Fitting a minibinder to the phosphatase SSU72

A phenylalanine on one of the target's beta strands stands at the centre of this site, with backbone available for pairing on either side and helices nearby. The target is an arthropod SSU72, a phosphatase that acts on the C-terminal domain of RNA polymerase II, and the binder has 85 residues. Every structure and every change in binding described here comes from computation, and none from measurement.

Target sequence: MMCDLKVAVVCSSNQNRSMEAHAFLGKKGFKVRSFGSGNQVKLPGPAPDKPNVYDFSISYEQMYQDLLSKDKALYTQNGLLHMLDRNRRIKSHPERFQSCYESFDVIFTVEERVYDQVVEELATRFQ

Starting binder: QRKKFSMIINKNNTYFYANFYDEDDDFSAEEIAIILLKNLIKQAIKNGGKKEGKKLVKKLKQFLKKLIEDDEDEEELEELLKLLQ

Here is the predicted structure of the unmutated complex.
Amino acid sequence: MMCDLKVAVVCSSNQNRSMEAHAFLGKKGFKVRSFGSGNQVKLPGPAPDKPNVYDFSISYEQMYQDLLSKDKALYTQNGLLHMLDRNRRIKSHPERFQSCYESFDVIFTVEERVYDQVVEELATRFQ
Amino acid sequence: QRKKFSMIINKNNTYFYANFYDEDDDFSAEEIAIILLKNLIKQAIKNGGKKEGKKLVKKLKQFLKKLIEDDEDEEELEELLKLLQ
Repeated sequence: MMCDLKVAVVCSSNQNRSMEAHAFLGKKGFKVRSFGSGNQVKLPGPAPDKPNVYDFSISYEQMYQDLLSKDKALYTQNGLLHMLDRNRRIKSHPERFQSCYESFDVIFTVEERVYDQVVEELATRFQ
Repeated sequence: QRKKFSMIINKNNTYFYANFYDEDDDFSAEEIAIILLKNLIKQAIKNGGKKEGKKLVKKLKQFLKKLIEDDEDEEELEELLKLLQ
């Protein structure tokens, strides 16, 4: 017996929490997609005011190579290279929830700001 | 700061919402999903009576079974079904 429910998992940048959930639910055999609700992908940089910023069209592989070239030691130590390697095995690039009009049966969100952004987007789609 | 987890169910462009706040990161993703399902069913019963709650359980039955893989997790399913009595 097959579960046909379409599941979305959403965080801000589609990097850590939504990809962890994507991997978990995928292993259990759900039809799952993952998204970010933010305008850009933001990853930690060398200082709190110097994040690494990417457009959602940039692949996890490209982000990996960019961070590797900038500071291999830093991004190995803080786990970002490991995270990006896990992510690229699941899909090629992060996806923005507001840019995907696929209908989902179940949507999980992480953090209040993401919930608010998803609810607002759903309301505008159906008035 | 506690983390907010939310579940949104779409039924014919009508959305049902449930929230859970995990204060200490003590809960697995599976446990959080079950808590969110319980809260969602309770909210549906409050708004639309036991008929609406039973409809949601029927729709979500396969999702819940797939999420809960061992016998001890089936006690959580039984508790959810008690909300419909």

The binder's first strand pairs with the target's backbone from Asp105 to Glu111, and its two helices lie over the target's Phe108 and Phe30. Each step makes replacements in the parent, the best binder so far, and is judged against it.

The first step puts lysine in place of Ile9, glycine in place of Asn19, leucine in place of Ala33 and tryptophan in place of Lys66. In this variant, predicted recognition of the target is poorer. In the parent, Ile9 rests on the target's Val106, Ala33 on Phe108 and Lys66 near Phe30, while Asn19 grazes Tyr115. The variant cannot be placed reliably, so no single replacement can be blamed.

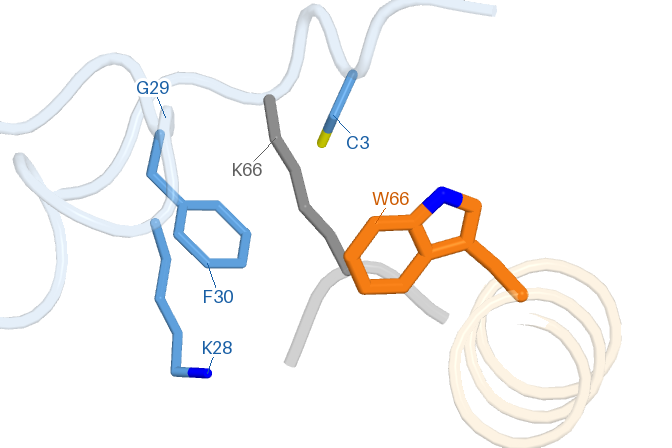
Tryptophan in place of Lys66, overlaid on the parent's pose near target Cys3, Lys28, Gly29 and Phe30, with the old side chain gray, the new orange and the target blue. Only one of the repeated predictions is pictured each time, with dashes for its possible hydrogen bonds; the text counts only contacts that most of the models share.

Leucine in place of Phe63, on the second helix, is expected to weaken the complex. The phenylalanine reaches the target's Leu5, Val7, Phe30 and Phe108, whereas leucine touches only Cys3 and Phe30. Elsewhere, the binder's Asn13 and Lys66 also lose some packing. Leucine is hydrophobic too, but probably too small to fill this hollow.

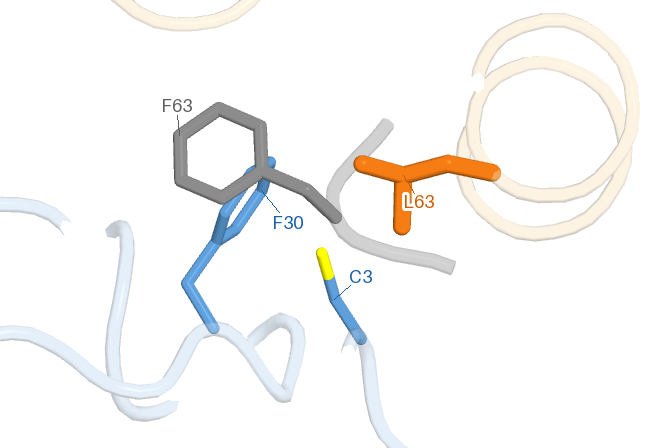
Leucine in place of Phe63 beside target Cys3 and Phe30, with the parent overlaid on the new pose.

With threonine in place of Ser6, isoleucine in place of both Met7 and Gln62, and alanine in place of Leu67, the binder is predicted to fall far short of the parent. No dependable pose emerges. Leu67 normally covers the target's Phe24 and Phe30, which alanine could hardly reach, though the other replacements may contribute.

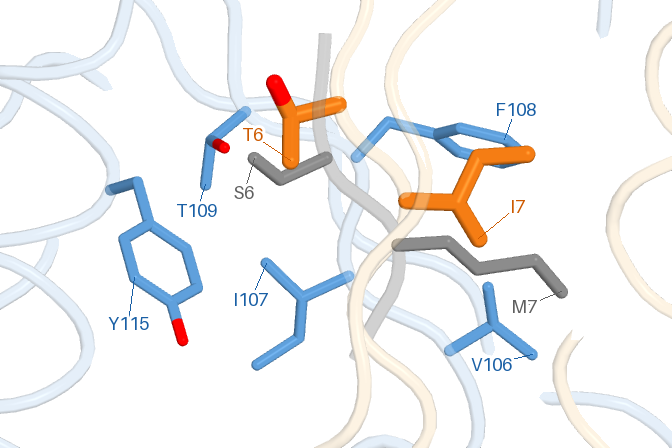
Threonine in place of Ser6 and isoleucine in place of Met7, with target Val106 to Thr109 and Tyr115.

When phenylalanine is introduced in place of Asn19, on the second strand, predicted binding declines. The asparagine only brushes the target's Tyr115. A new ring might seem a natural partner for that tyrosine, but the variant's position is uncertain and the contacts do not explain the loss.

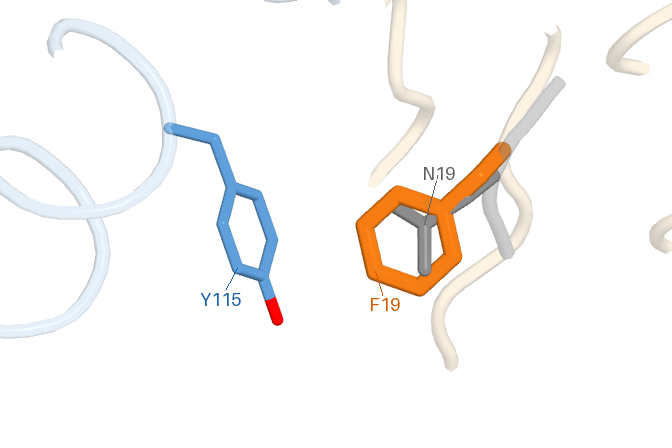
Phenylalanine in place of Asn19, near target Tyr115.

Introduced together, leucine in place of both Ile8 and Lys66, alanine in place of Leu67 and aspartate in place of Glu72 are a predicted setback. The parent's Ile8 pairs with the target's Ile107 and leans on Tyr115, while Glu72 has no lasting contact. The new arrangement is unresolved. Shortening Leu67 again accompanies a loss, which makes it a suspect without isolating it.

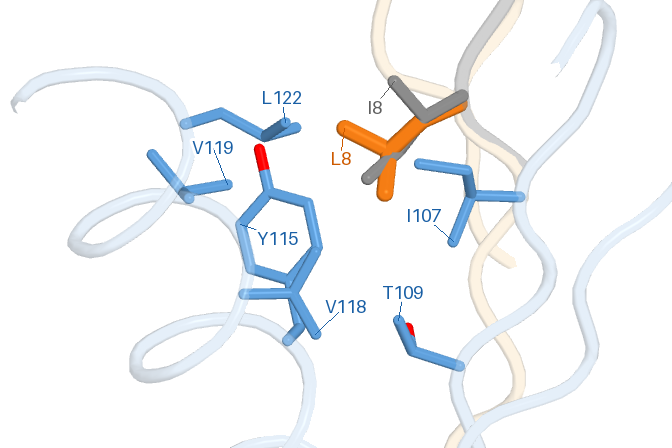
Leucine in place of Ile8, among target Ile107, Thr109, Tyr115, Val119 and Leu122.

In the variant with tyrosine in place of Ser6, predicted recognition is far poorer. Serine makes a backbone hydrogen bond with the target's Thr109 and tucks against Tyr115. Tyrosine yields no trustworthy pose, perhaps because its bulk stops the strands from closing together.

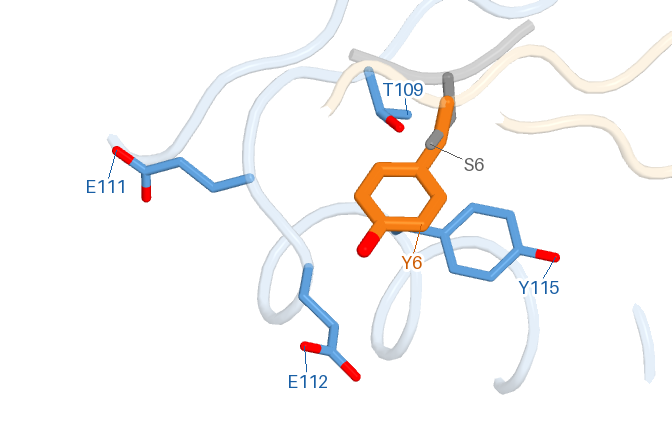
Tyrosine in place of Ser6, with target Thr109, Glu111, Glu112 and Tyr115.

Leucine in place of Ile9, glutamine in place of Asn13, methionine in place of Gln62 and serine in place of Glu69 are expected to leave the complex about unchanged. Leu9 only skims the target's Val106, Gln13 stays on Phe126, and position 62 shifts from Cys3 to Met2. Ser69 gives up the salt bridge to the target's Lys28, so that charge pair seems dispensable in this combination. The parent is kept.

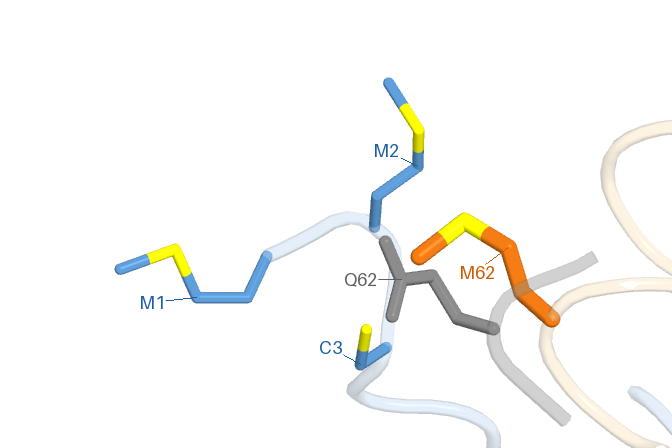
Methionine in place of Gln62, beside target Met1, Met2 and Cys3.

With tyrosine in place of Leu36, on the first helix, the modelled binder greatly underperforms the parent. Leucine packs against the target's Phe108, and the variant finds no convincing placement. A larger ring with a polar tip plausibly crowds this hydrophobic spot.

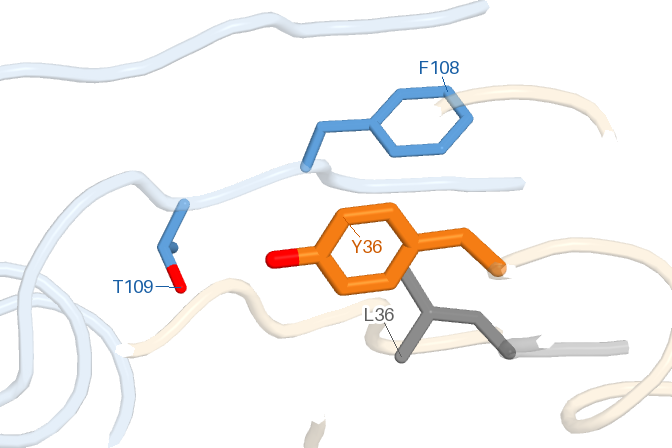
Tyrosine in place of Leu36, with target Phe108 and Thr109.

When lysine alone is introduced in place of Ile9, predicted binding declines sharply. Isoleucine rests on the target's Val106, and lysine leaves the pose in doubt. Since leucine was tolerated in an earlier combination, the likely trouble is a charge in a nonpolar setting. Why the first step, which included this lysine, lost less is unexplained.

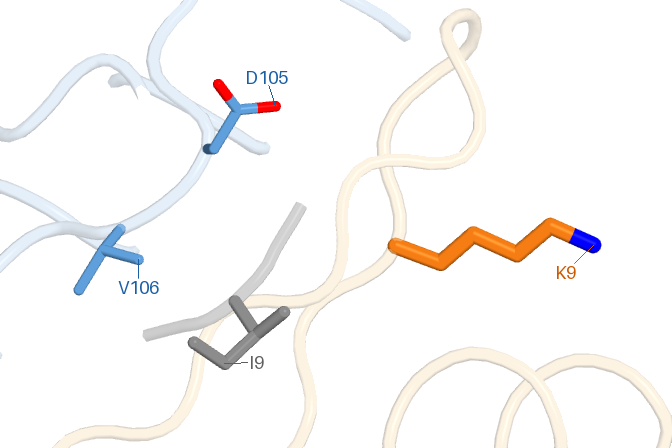
Lysine in place of Ile9, overlaid on the parent's pose near target Asp105 and Val106.

Introduced together, isoleucine in place of Met7, leucine in place of both Ile8 and Lys66, and glycine in place of Asn13 are a large predicted improvement. Ile7 keeps the packing on the target's Val106 and Phe108. Leu8 retains its backbone hydrogen bond and its contact with Tyr115, and now also packs against Ile107. Leu66 offers a nonpolar side chain to Cys3 and Phe30, while Gly13 nearly lets go of Phe126.

A snugger hydrophobic fit may be responsible, but no replacement can claim the gain alone. Ile7, Leu8 and Leu66 each appeared earlier alongside Ala67, which deepens suspicion of that alanine. This variant becomes the parent, with all four replacements carried forward.

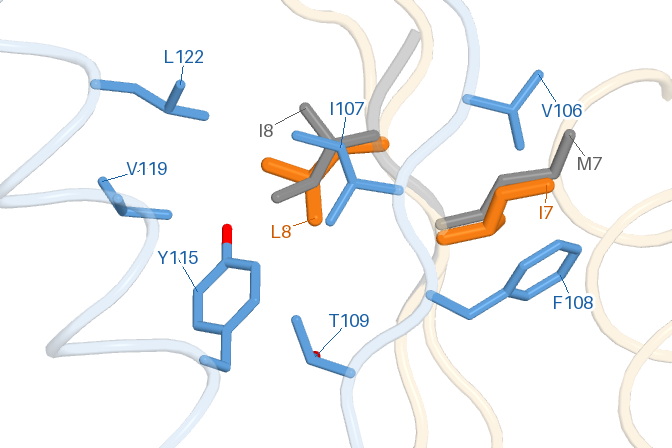
Leucine in place of Ile8 and isoleucine in place of Met7, with target Val106 to Thr109, Tyr115, Val119 and Leu122.

In the variant with tyrosine in place of Asp71, predicted recognition is intact. This loop aspartate just grazes the target's Lys28, and tyrosine finds no steady partner. The position seems too peripheral to matter much, and the parent stays.

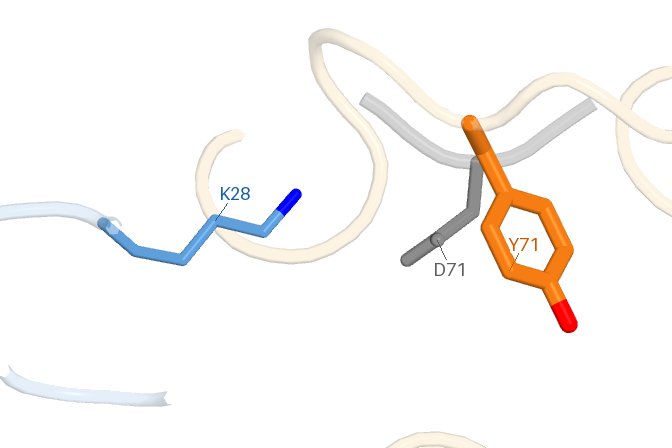
Tyrosine in place of Asp71, near target Lys28.

Tyrosine in place of Phe5, threonine in place of Ser6, glutamate in place of Lys54 and isoleucine in place of Gln62 are expected to leave the complex much as it was. Tyr5 stays on the target's Val110 and trades packing on Arg17 for a hydrogen bond to it. Thr6 keeps serine's contacts, Ile62 meets the target's Met1, and position 54 remains off the interface. A new hydrogen bond need not bring a net gain, and none of these is kept.

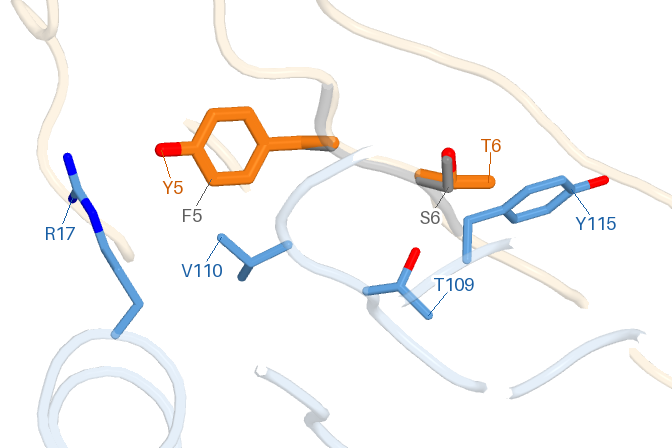
Threonine in place of Ser6 and tyrosine in place of Phe5, with target Arg17, Thr109, Val110 and Tyr115.

With histidine in place of Asn10, glutamine in place of Ala29, phenylalanine in place of Glu30 and leucine in place of Phe63, the binder is predicted to trail the parent badly. In the parent, Asn10 pairs with the target's Asp105, Ala29 touches Glu20, and Glu30 meets Phe24 and Lys28. No reliable pose remains. Leu63 was costly alone and probably shares the blame.

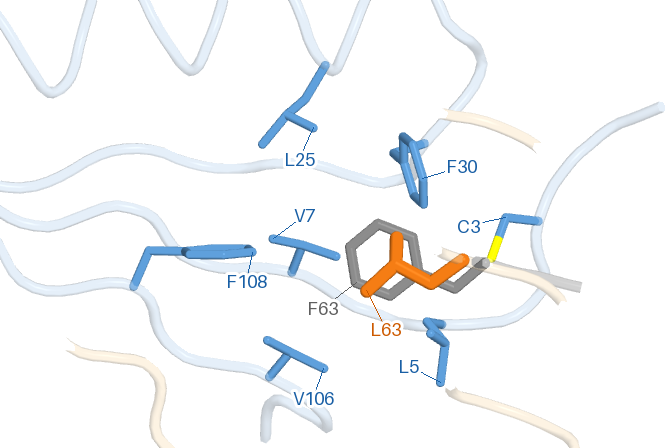
Leucine in place of Phe63, among target Leu5, Val7, Phe30, Val106 and Phe108.

When arginine is introduced in place of both Lys4 and Phe63, with methionine in place of Phe27 and asparagine in place of Leu66, predicted binding declines steeply. Lys4 pairs with the target's Glu111, and Phe27 has no stable contact. The variant's placement is unclear, but charged and polar groups at 63 and 66 would be ill suited to the oily patch around the target's Phe30.

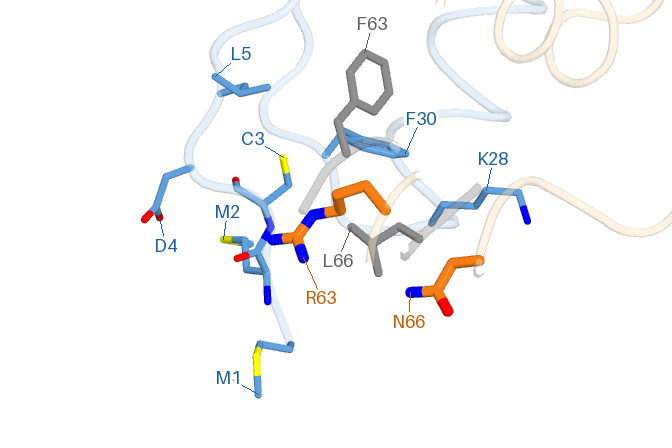
Arginine in place of Phe63 and asparagine in place of Leu66, overlaid on the parent's pose near target Cys3, Leu5 and Phe30.

Introduced into the first helix, phenylalanine in place of Ala29 is a predicted improvement. Alanine touches only the target's Glu20, but the ring reaches Ala21, Phe24, Leu25 and Phe108, apparently filling vacant space between helix and strand. That burial seems to outweigh the lost salt bridge between the binder's Glu30 and the target's Lys28. Phe29 joins the parent.

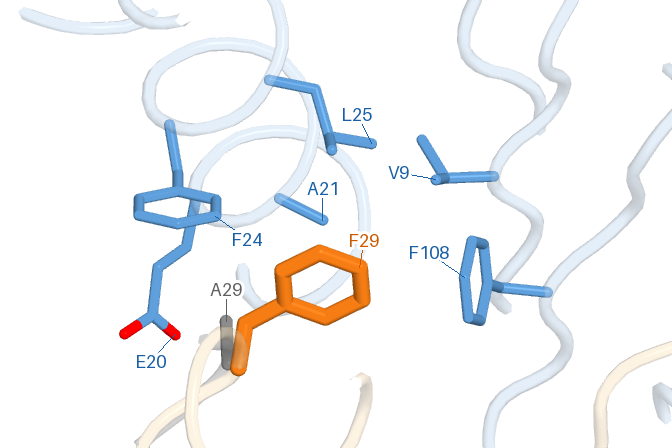
Phenylalanine in place of Ala29, among target Glu20, Ala21, Phe24, Leu25 and Phe108.

In the variant with aspartate in place of both Asn10 and Glu69, methionine in place of Gln62 and leucine in place of Lys65, predicted recognition is poorer. Asp10 loses the backbone hydrogen bond to the target's Asp105, possibly because like charges repel, and Asp69 loses the salt bridge to Lys28. Met62 picks up the target's Met1 as position 65 leaves it, and Leu67 gains Phe30. The frayed strand pairing is a plausible cause, though it is not isolated.

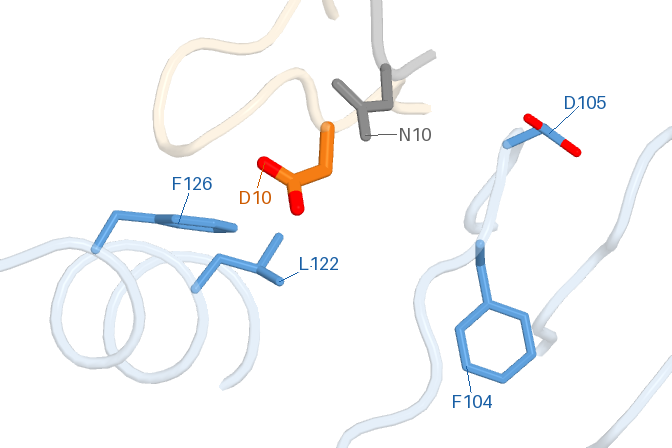
Aspartate in place of Asn10, with target Phe104, Asp105, Leu122 and Phe126.

Isoleucine in place of Leu66 is expected to leave the complex essentially unchanged. Both side chains lie on the target's Met1 and Phe30, and isoleucine exchanges Cys3 for Lys28. Either nonpolar shape seems to serve, and leucine stays.

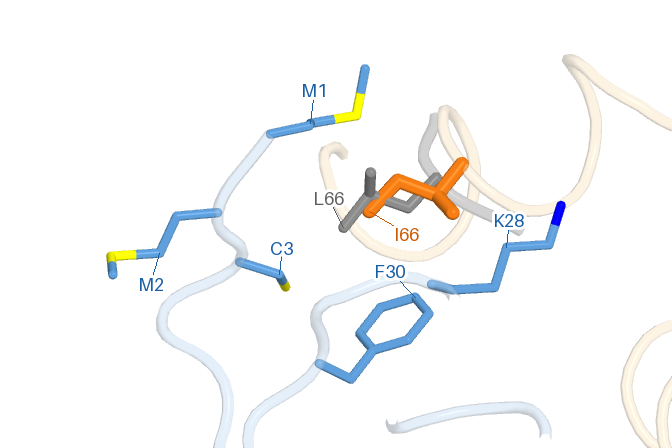
Isoleucine in place of Leu66, with target Met1, Cys3, Lys28 and Phe30.

The best design overall carries Ile7, Leu8, Gly13, Phe29 and Leu66. It is predicted to bind far better than the starting binder, with a confidently modelled interface.

Final binder: QRKKFSILINKNGTYFYANFYDEDDDFSFEEIAIILLKNLIKQAIKNGGKKEGKKLVKKLKQFLKLLIEDDEDEEELEELLKLLQ

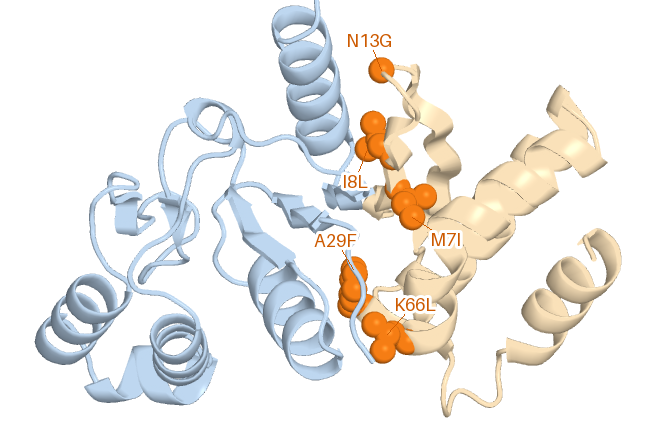
The final complex, with the target pale blue, the binder pale orange and side chains that differ from the start as orange spheres.

The predictions favor a binder that extends the target's sheet and surrounds its Phe108 with nonpolar side chains. Binder positions 4, 6, 8 and 10 supply the backbone pairing. Position 6 suits a small residue such as serine or threonine, positions 7 to 9 suit aliphatic ones, and position 10 is best left as asparagine. On the helices, the predictions favor phenylalanine at 29 and 63, leucine at 36 and 67, and leucine or isoleucine at 66, covering the target's Phe24, Phe30 and Phe108.

They argue against tyrosine at 6 or 36, lysine at 9, phenylalanine at 19 and a smaller side chain at 63. Less certainly, they discourage alanine at 67, aspartate at 10 and arginine at 63. Salt bridges to the target's Lys28 appear to matter less than a well-filled hydrophobic core.